# Nanobody edits at the interface with an Immunity protein 35 domain

The target was an Immunity protein 35 domain-containing protein from a Pseudonocardiaceae bacterium.

Target sequence: MNLHVLDETLRRLGIPTTLVSLGSGVDSAWCVVPADSGSWEVYWLSQGTTYSHVVLDDEPTACYCLLGKLVYDQVLAGEFELPG

Starting nanobody, numbered sequentially along the chain: DVQLVESGGGLVHPGGSLRLSCAASGRTFLIRIIGWFRQAPGKDREFVAAIRWKSGRTYYADSVQGRFTISRDNDKNSVYLQMNSLKPEDTAVYYCAASFFPHFSPDEGLYDYWGRGTQVTVSS

Structure prediction before any mutation:
């Protein structure tokens, strides 16, 4: 799992990426970004402040973390249809 | 790309009631939390009440708990604040605000869109 695979996975699942920023911090969005230490960060960014901020050891872990958050958000929003 | 329009403000005596409305339009499918903040002259804007768009779970500031009720009407893309037992301290401009972030917070920095506000005055 990396940023490219995450982007492809979201598109194939029909999860919108209008509020997702992969690789950099963008306001009013979920962000997954590399940190100076070689770790990776996942957060929601709003007006210069981060929310639900976690620091993770590597890119695959950060990508799985954000994927889980986005899938769960779609379930809560009623946008994710159940199979069969 | 979400527009919020408040209505229902006015002048009322202490102990009275008002019902505020907030109509949402635009890309409303992005809204996760919607609610009310208020600002009295010379004071910071403060959280009043919020509701989760989908589930209807509600949150209240301690100062209004038991007196105010937030509700929603999905058919009209609207949120309401029923304000009962009003006190002079409730006098403020009331703002409707919406957040795309999936979790509740009273931090105004998490709210992406704001209405223009409606004046509520509680006076003898």
């Amino acid at each position: 799992m990396n940023l490219h695979v995450l982007d492809e996975t979201l598109r194939r699942l029909g999860i919108p990426t209008t509020l997702v920023s992969l690789g950099s911090g963008v306001d009013s969005a979920w962000c997954v970004v590399p940190a100076d230490s070689g770790s990776w960060e996942v957060y929601w960014l709003s007006q210069g402040t981060t929310y639900s901020h976690v620091v993770l050891d590597d890119e695959p872990t950060a990508c799985y973390c954000l994927l889980g958050k986005l899938v769960y958000d779609q379930v809560l929003a009623g946008e994710f249809e159940l199979p069969g | 790309d979400v527009q919020l329009v408040e209505s229902g403000g006015g002048l009322v005596h202490p102990g009275g009631s008002l019902r505020l409305s907030c109509a949402a339009s635009g890309r409303t499918f992005l809204i996760r939390i919607i609610g009310w903040f208020r600002q009295a002259p010379g004071k910071d804007r403060e959280f009043v009440a919020a509701i989760r768009w989908k589930s209807g779970r509600t949150y209240y500031a301690d100062s209004v708990q038991g007196r105010f009720t937030i509700s929603r009407d999905n058919d009209k893309n609207s949120v309401y604040l029923q304000m009962n037992s009003l006190k002079p301290e409730d006098t403020a401009v009331y703002y409707c605000a919406a957040s795309f972030f999936p979790h509740f917070s009273p931090d105004e920095g998490l709210y992406d869109y704001w209405g223009r506000g409606t004046q509520v005055t509680v006076s003898s």

All structures and binding outcomes were computed, and none was measured in an experiment.

## The CDR loops against the target's helical and strand residues

In round 1, K54->N/F100->L left predicted binding about the same. In CDR2, N54 kept the lysine's contact with target A77 and added hydrogen bonds to the backbone of target L76 and A77. In CDR3, L100 rested against target L19 and W44 as the phenylalanine had, suggesting that this nonpolar patch did not require an aromatic partner. The starting nanobody remained the working design.

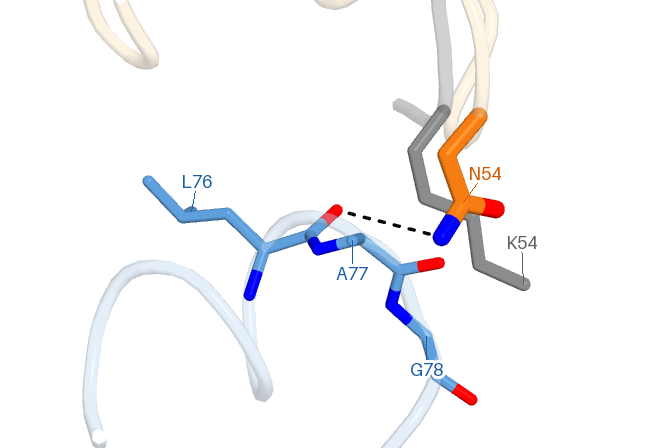
K54->N is shown beside target L76, A77 and G78, with the old side chain gray, the new one orange and target residues blue. Throughout, dashed lines are the polar contacts of just the one model drawn; a bond that most other predictions lack is treated as absent in the text.

Round 2 tried R32->L/P102->Y/G109->N, which was predicted to impair binding severely. No reliable complex emerged, so the new contacts were unknown. R32 in CDR1 had formed a salt bridge with target D73, which leucine cannot do. In CDR3, P102 had sat against target W30 and D73, and the G109 backbone had hydrogen-bonded to target S46 and Q47.

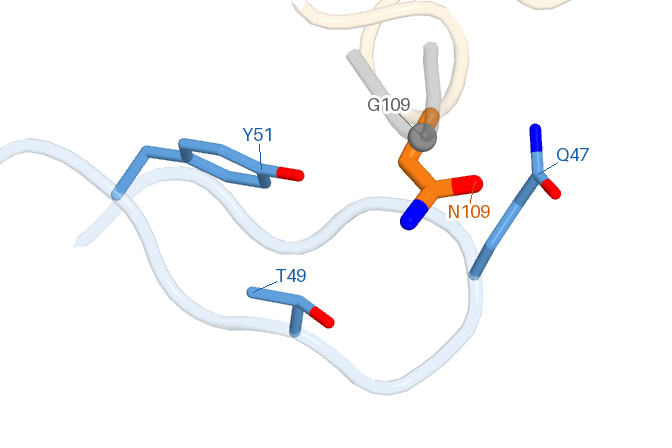
G109->N is shown with target Q47, T49 and Y51.

With R32->Y/K54->M/F100->V in round 3, predicted affinity decreased sharply, and the nanobody could not be placed with confidence. Tyrosine removed the charge facing target D73, while the short, branched valine may have failed to reach target L19 and W44.

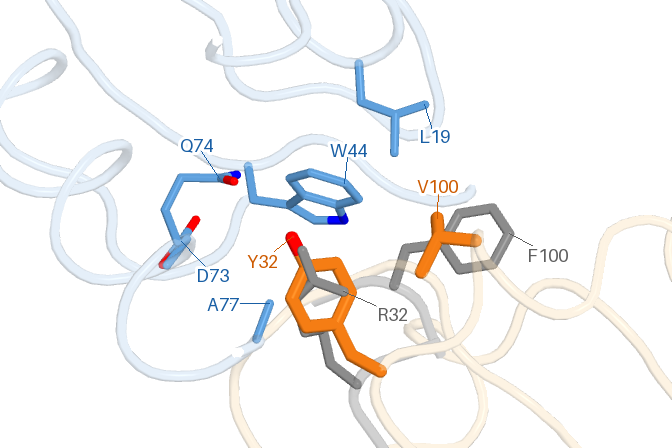
R32->Y/F100->V appears with target L19, W44, D73, Q74 and A77.

In round 4, F101->V/G109->L/D112->N came out far behind in the prediction, with no dependable binding geometry. F101 in CDR3 had lain among target W30, W44, Y51 and S52, a largely aromatic surface that valine would probably cover poorly. The other edits altered residues that had hydrogen-bonded to target S46, Q47 and S28.

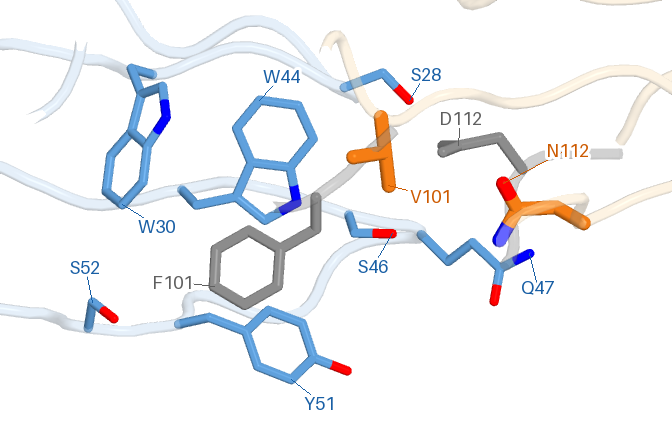
F101->V/D112->N is drawn with target S28, W30, W44, S46, Q47, Y51 and S52.

Round 5 combined R32->N/K54->N/D107->P and gave a much poorer predicted binder, whose position on the target was uncertain. N54 had been tolerated in round 1, so the likelier causes were removal of the R32 salt bridge or of the D107 side chain, which had hydrogen-bonded to target Y51.

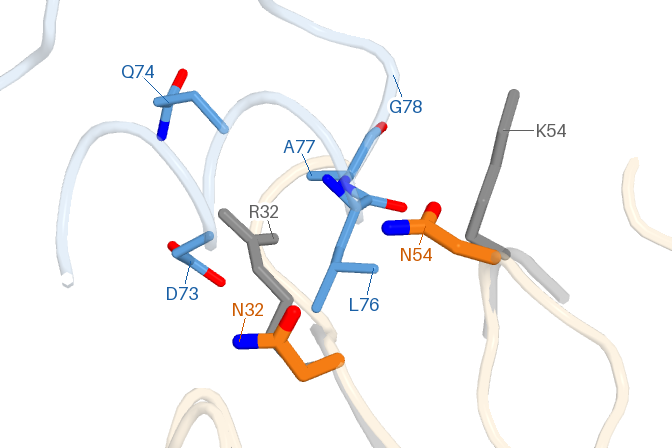
K54->N/R32->N is overlaid on the earlier design's pose, with target D73, Q74, L76, A77 and G78.

## CDR3 and the aromatic surface of the target

F100->V/L110->N/Y111->H, in round 6, was predicted to diminish binding greatly and yielded no trustworthy complex. Valine again shortened the side chain facing target L19 and W44, and a polar amide replaced the leucine lying against target Y51. Y111 had only grazed target Q47.

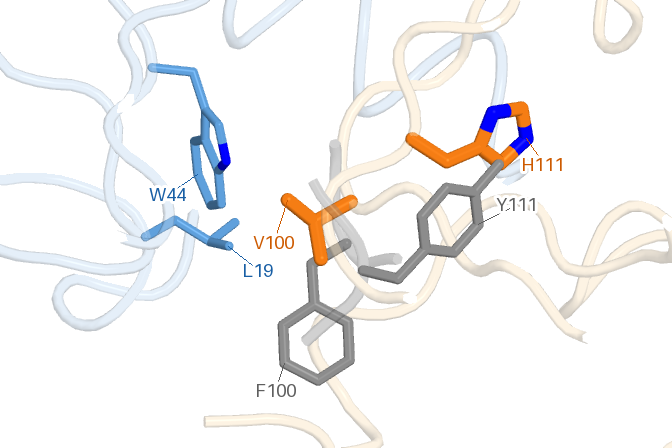
F100->V/Y111->H is shown with target L19 and W44.

In round 7, R52->H/F100->L/F101->P caused a large decrease in predicted affinity and left the binding mode unresolved. L100 had been tolerated before, and R52 in CDR2 had made only marginal contact with target L76. Replacing the F101 ring with proline, which also restricts the backbone, was therefore the most plausible cause.

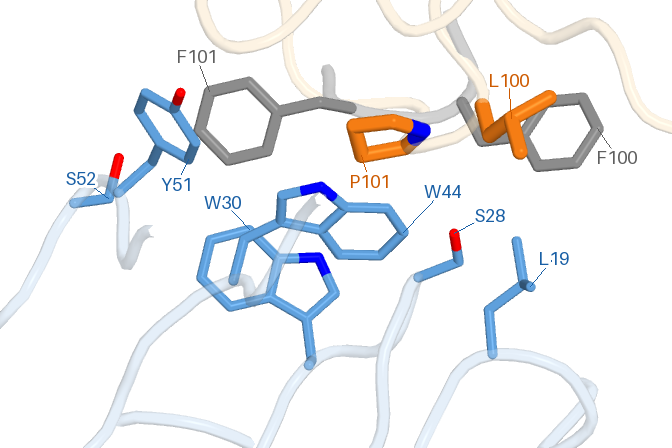
F101->P/F100->L appears with target L19, S28, W30, W44, Y51 and S52.

In round 8, F100->L/H103->F/D112->A was predicted to improve binding and became the working design. H103 had just brushed target S52, whereas F103 settled against target Y72 and L76. L100 retained its partners, and A112 gave up the hydrogen bond to target S28. The added nonpolar contact was a reasonable explanation, although no variant tested it alone.

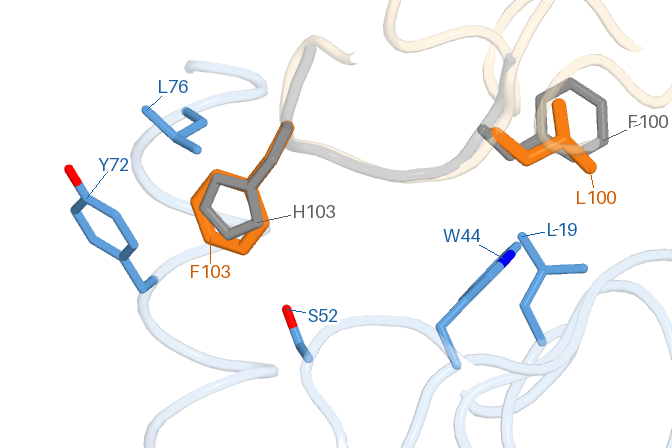
F100->L/H103->F is drawn with target L19, W44, S52, Y72 and L76.

Round 9 introduced K54->T/P102->S/Y111->R, a far poorer predicted binder with no credible placement. Serine lacked the rigid ring that P102 had presented to target W30 and D73. In the working design, K54 had touched target A77 and G78 and the Y111 backbone had hydrogen-bonded to target Q47, so any of these sites could have contributed.

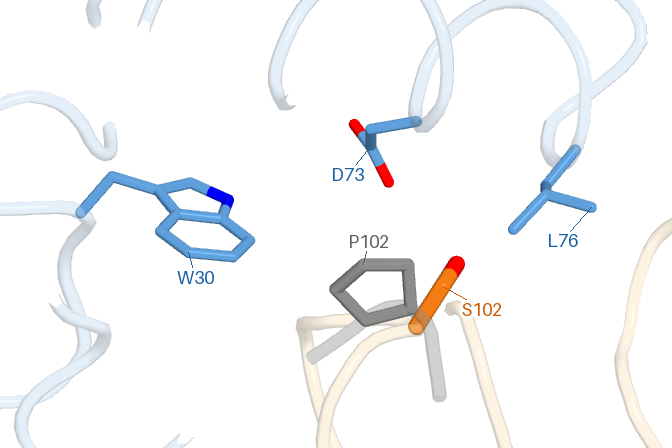
P102->S is laid onto the earlier design's pose, with target W30, D73 and L76.

For F101->Q/P102->I/Y111->G in round 10, predicted affinity fell steeply, and the model found no convincing complex. Both residues that had contacted target W30 were replaced, one by a polar side chain. Glycine at 111 may also have loosened the backbone next to target Q47.

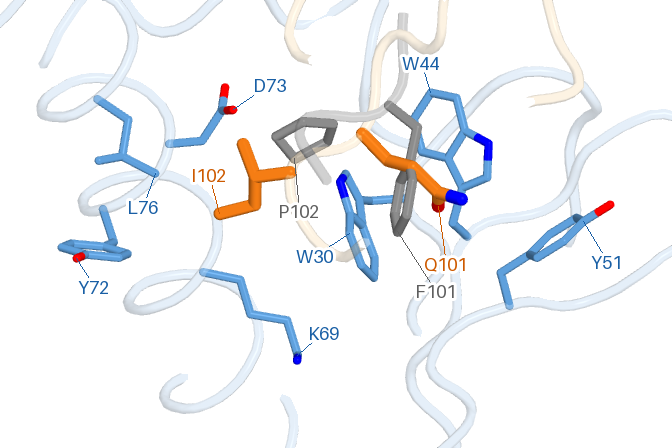
F101->Q/P102->I is shown with target W30, W44, Y51, K69, Y72, D73 and L76.

## CDR3 between target S46 and Y72

In round 11, F29->S/S55->G/G109->P came out ahead in the prediction and was carried forward. Positions 29 in CDR1 and 55 in CDR2 had no persistent target contact before or after. P109 preserved the backbone hydrogen bonds to target S46 and Q47. Proline may have held the loop in a suitable shape, but the contacts themselves did not explain the gain.

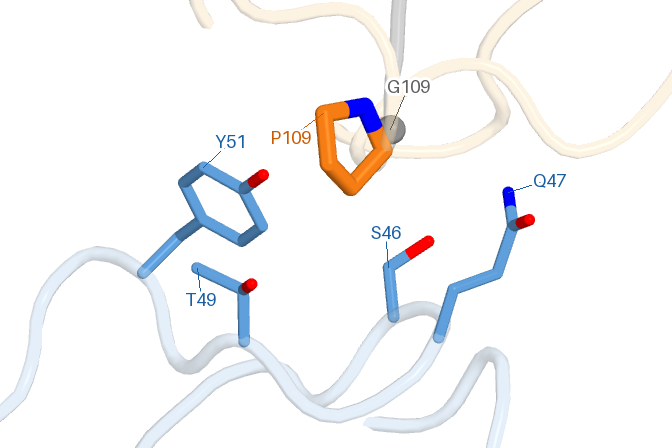
G109->P appears with target S46, Q47, T49 and Y51.

P102->W/A112->Q, in round 12, was predicted to impair binding heavily, and no reliable geometry was obtained. Tryptophan may have crowded target W30 and D73 or changed a loop shape maintained by proline. Glutamine also added bulk where A112 had lightly touched target S28 and Q47.

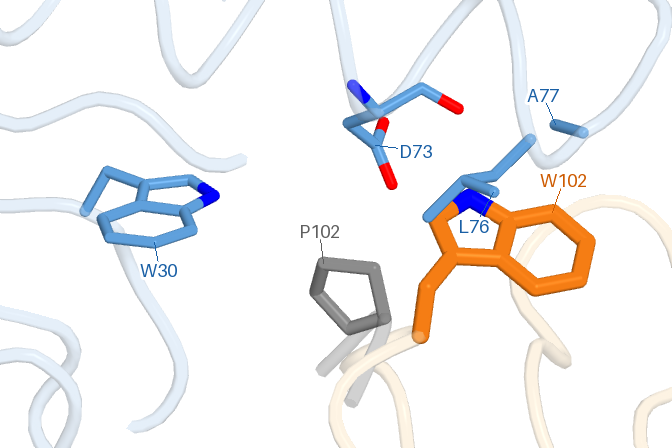
P102->W is superimposed on the earlier design's pose, with target W30, D73, L76 and A77.

With F103->Y/P106->D in round 13, predicted affinity increased, and this variant became the working design. Y103 stayed against target Y72 but lost the contact with target L76, while CDR3 position 106 had no steady partner in either form. These contacts did not account for the improvement.

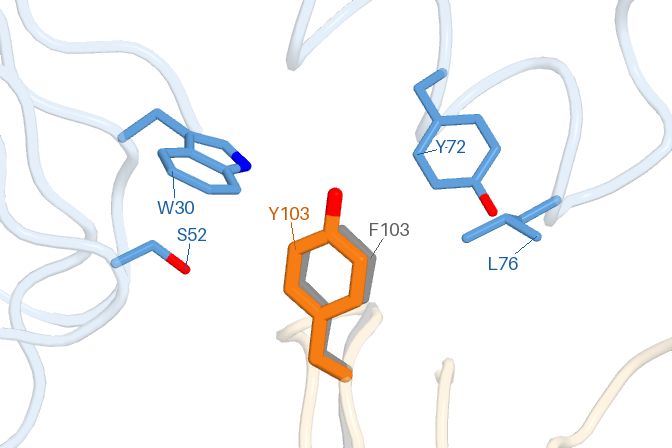
F103->Y is drawn with target W30, S52, Y72 and L76.

Round 14 tested R32->K/F101->T/P102->M, which came out far behind in the prediction and could not be positioned reliably. Lysine kept a positive charge for target D73, but the F101 and P102 rings against target W30 were both removed. Whether lysine could stand in for arginine therefore remained open.

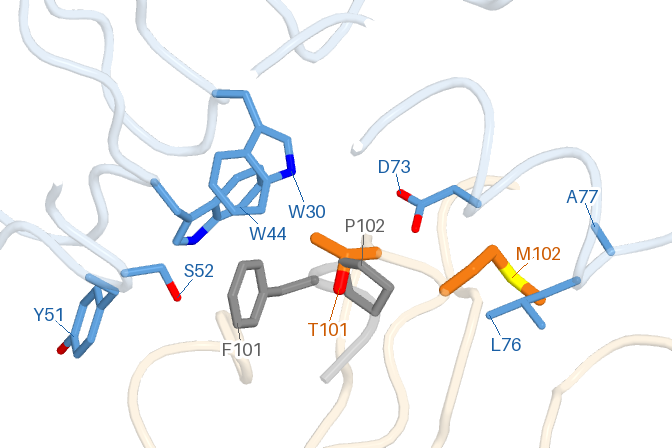
P102->M/F101->T is shown with target W30, W44, Y51, S52, D73, L76 and A77.

## Side chains around target W44, Y51 and L19

In round 15, K54->Y/P109->G/L110->I was predicted to diminish binding. Y54 still touched target A77, and G109 kept the backbone bonds to target S46 and Q47. I110 retained the leucine's packing and backbone bond with target Y51 and also reached target W44. Elsewhere, R32 gained packing against target D73 and Y103 against target W30. The extra contacts did not explain the decline, which was consistent with a benefit from proline at 109 without establishing one.

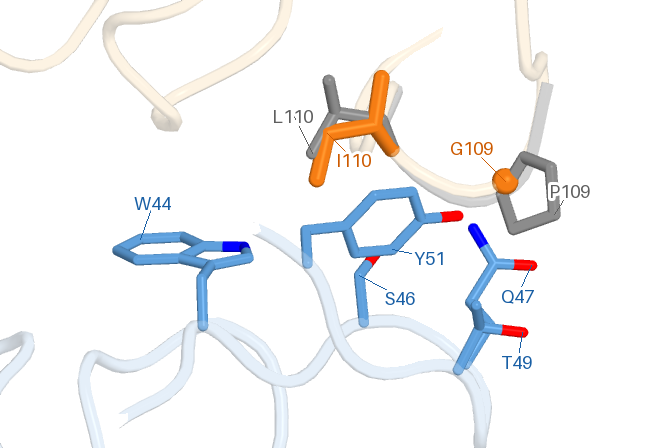
P109->G/L110->I appears with target W44, S46, Q47, T49 and Y51.

L100->F/Y103->R, in round 16, gave a poorer predicted binder. F100 met the same target residues as leucine, L19 and W44. R103 lost the aromatic contact with target Y72 and brought a positive charge close to target K69, making repulsion a likely contributor.

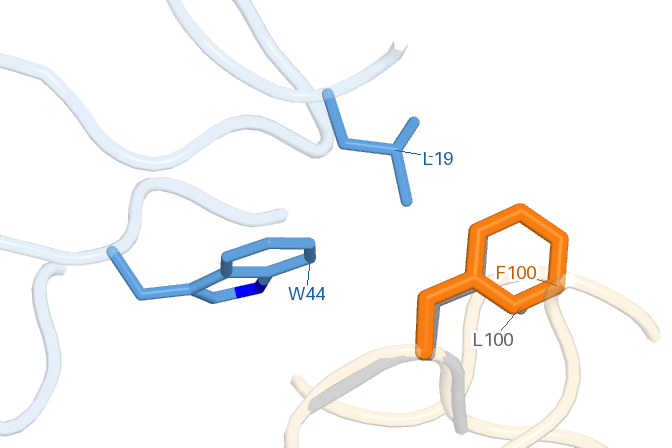
L100->F is drawn with target L19 and W44.

In round 17, F101->Y/Y111->F decreased predicted affinity. Y101 remained against target W30, W44 and Y51 and hydrogen-bonded to target S52, which the phenylalanine had simply touched. F111 kept the backbone bond to target Q47. Burying a hydroxyl at 101 may have cost more than the new bond returned, though removing the one at 111 could also have mattered.

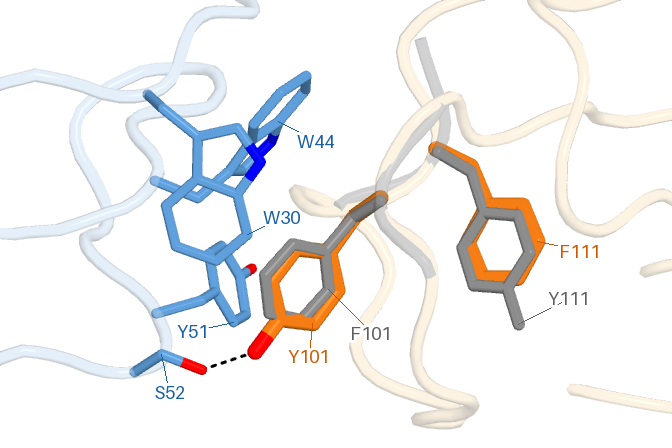
F101->Y/Y111->F is shown with target W30, W44, Y51 and S52.

In round 18, R27->D/L100->F/S105->T was predicted to impair binding substantially. CDR1 position 27 lost its faint contact with target T18, CDR3 position 105 still had no stable partner, and F100 lay against target L19 and W44. Although P109 gained packing on target Q47, F101 lost contact with target S52, and the backbone bonds from L110 to target Y51 and from Y111 to target Q47 disappeared. This suggested a shift in CDR3 that could not be assigned to one edit.

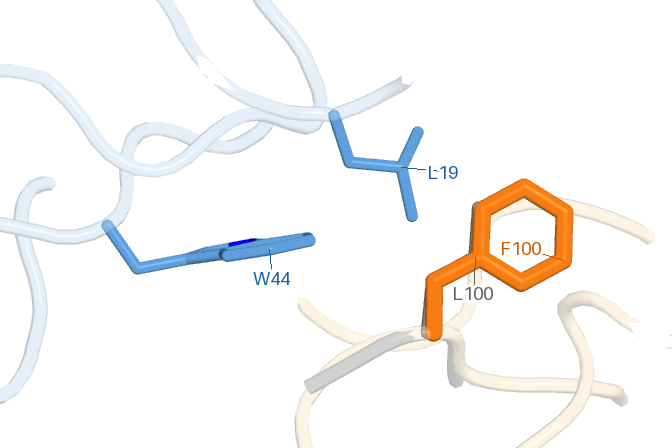
L100->F appears with target L19 and W44.

## The final interface

The best design overall was that of round 13, which carried F29->S/S55->G/F100->L/H103->Y/P106->D/G109->P/D112->A relative to the start. It was a far better predicted binder than the starting nanobody, and its interface was modelled with confidence.

Final sequence: DVQLVESGGGLVHPGGSLRLSCAASGRTSLIRIIGWFRQAPGKDREFVAAIRWKGGRTYYADSVQGRFTISRDNDKNSVYLQMNSLKPEDTAVYYCAASLFPYFSDDEPLYAYWGRGTQVTVSS

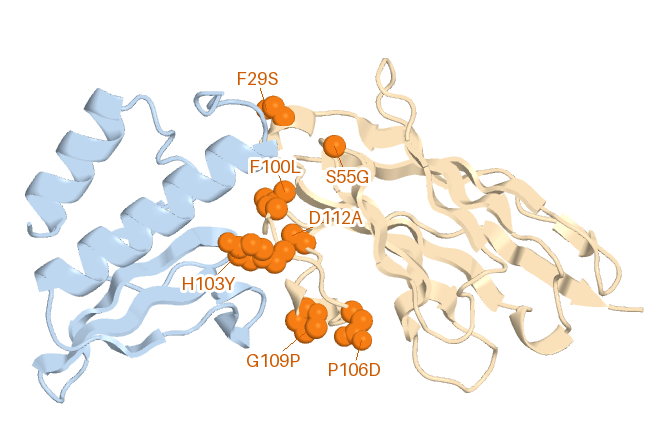
The whole final complex is shown with the target pale blue, the nanobody pale orange and side chains that differ from the start as orange spheres.

## What the predictions favored

The predictions favored a nonpolar CDR3 core: F101 against target W30, W44, Y51 and S52, with P102 beside target W30 and R32 supplying a positive charge for target D73. Every variant altering one of these three binder positions came out behind, although each also carried other edits.

Around that core, the predictions favored leucine at 100 for target L19 and W44, where phenylalanine also fitted, and an uncharged aromatic ring at 103 for target Y72. Target Y51 was met by the hydrogen-bonding D107 and the nonpolar L110. The backbone from P109 to Y111 bonded to target S46, Q47 and Y51, with glycine or proline at 109 supporting that arrangement. K54 touched target A77, where asparagine was also tolerated, and a small alanine sufficed at 112.

The predictions argued against removing the charge at 32, placing small or polar side chains at 101, replacing P102, shortening 100 to valine, and putting a positive charge at 103 near target K69. Additional contacts or hydrogen bonds did not by themselves make a better predicted binder.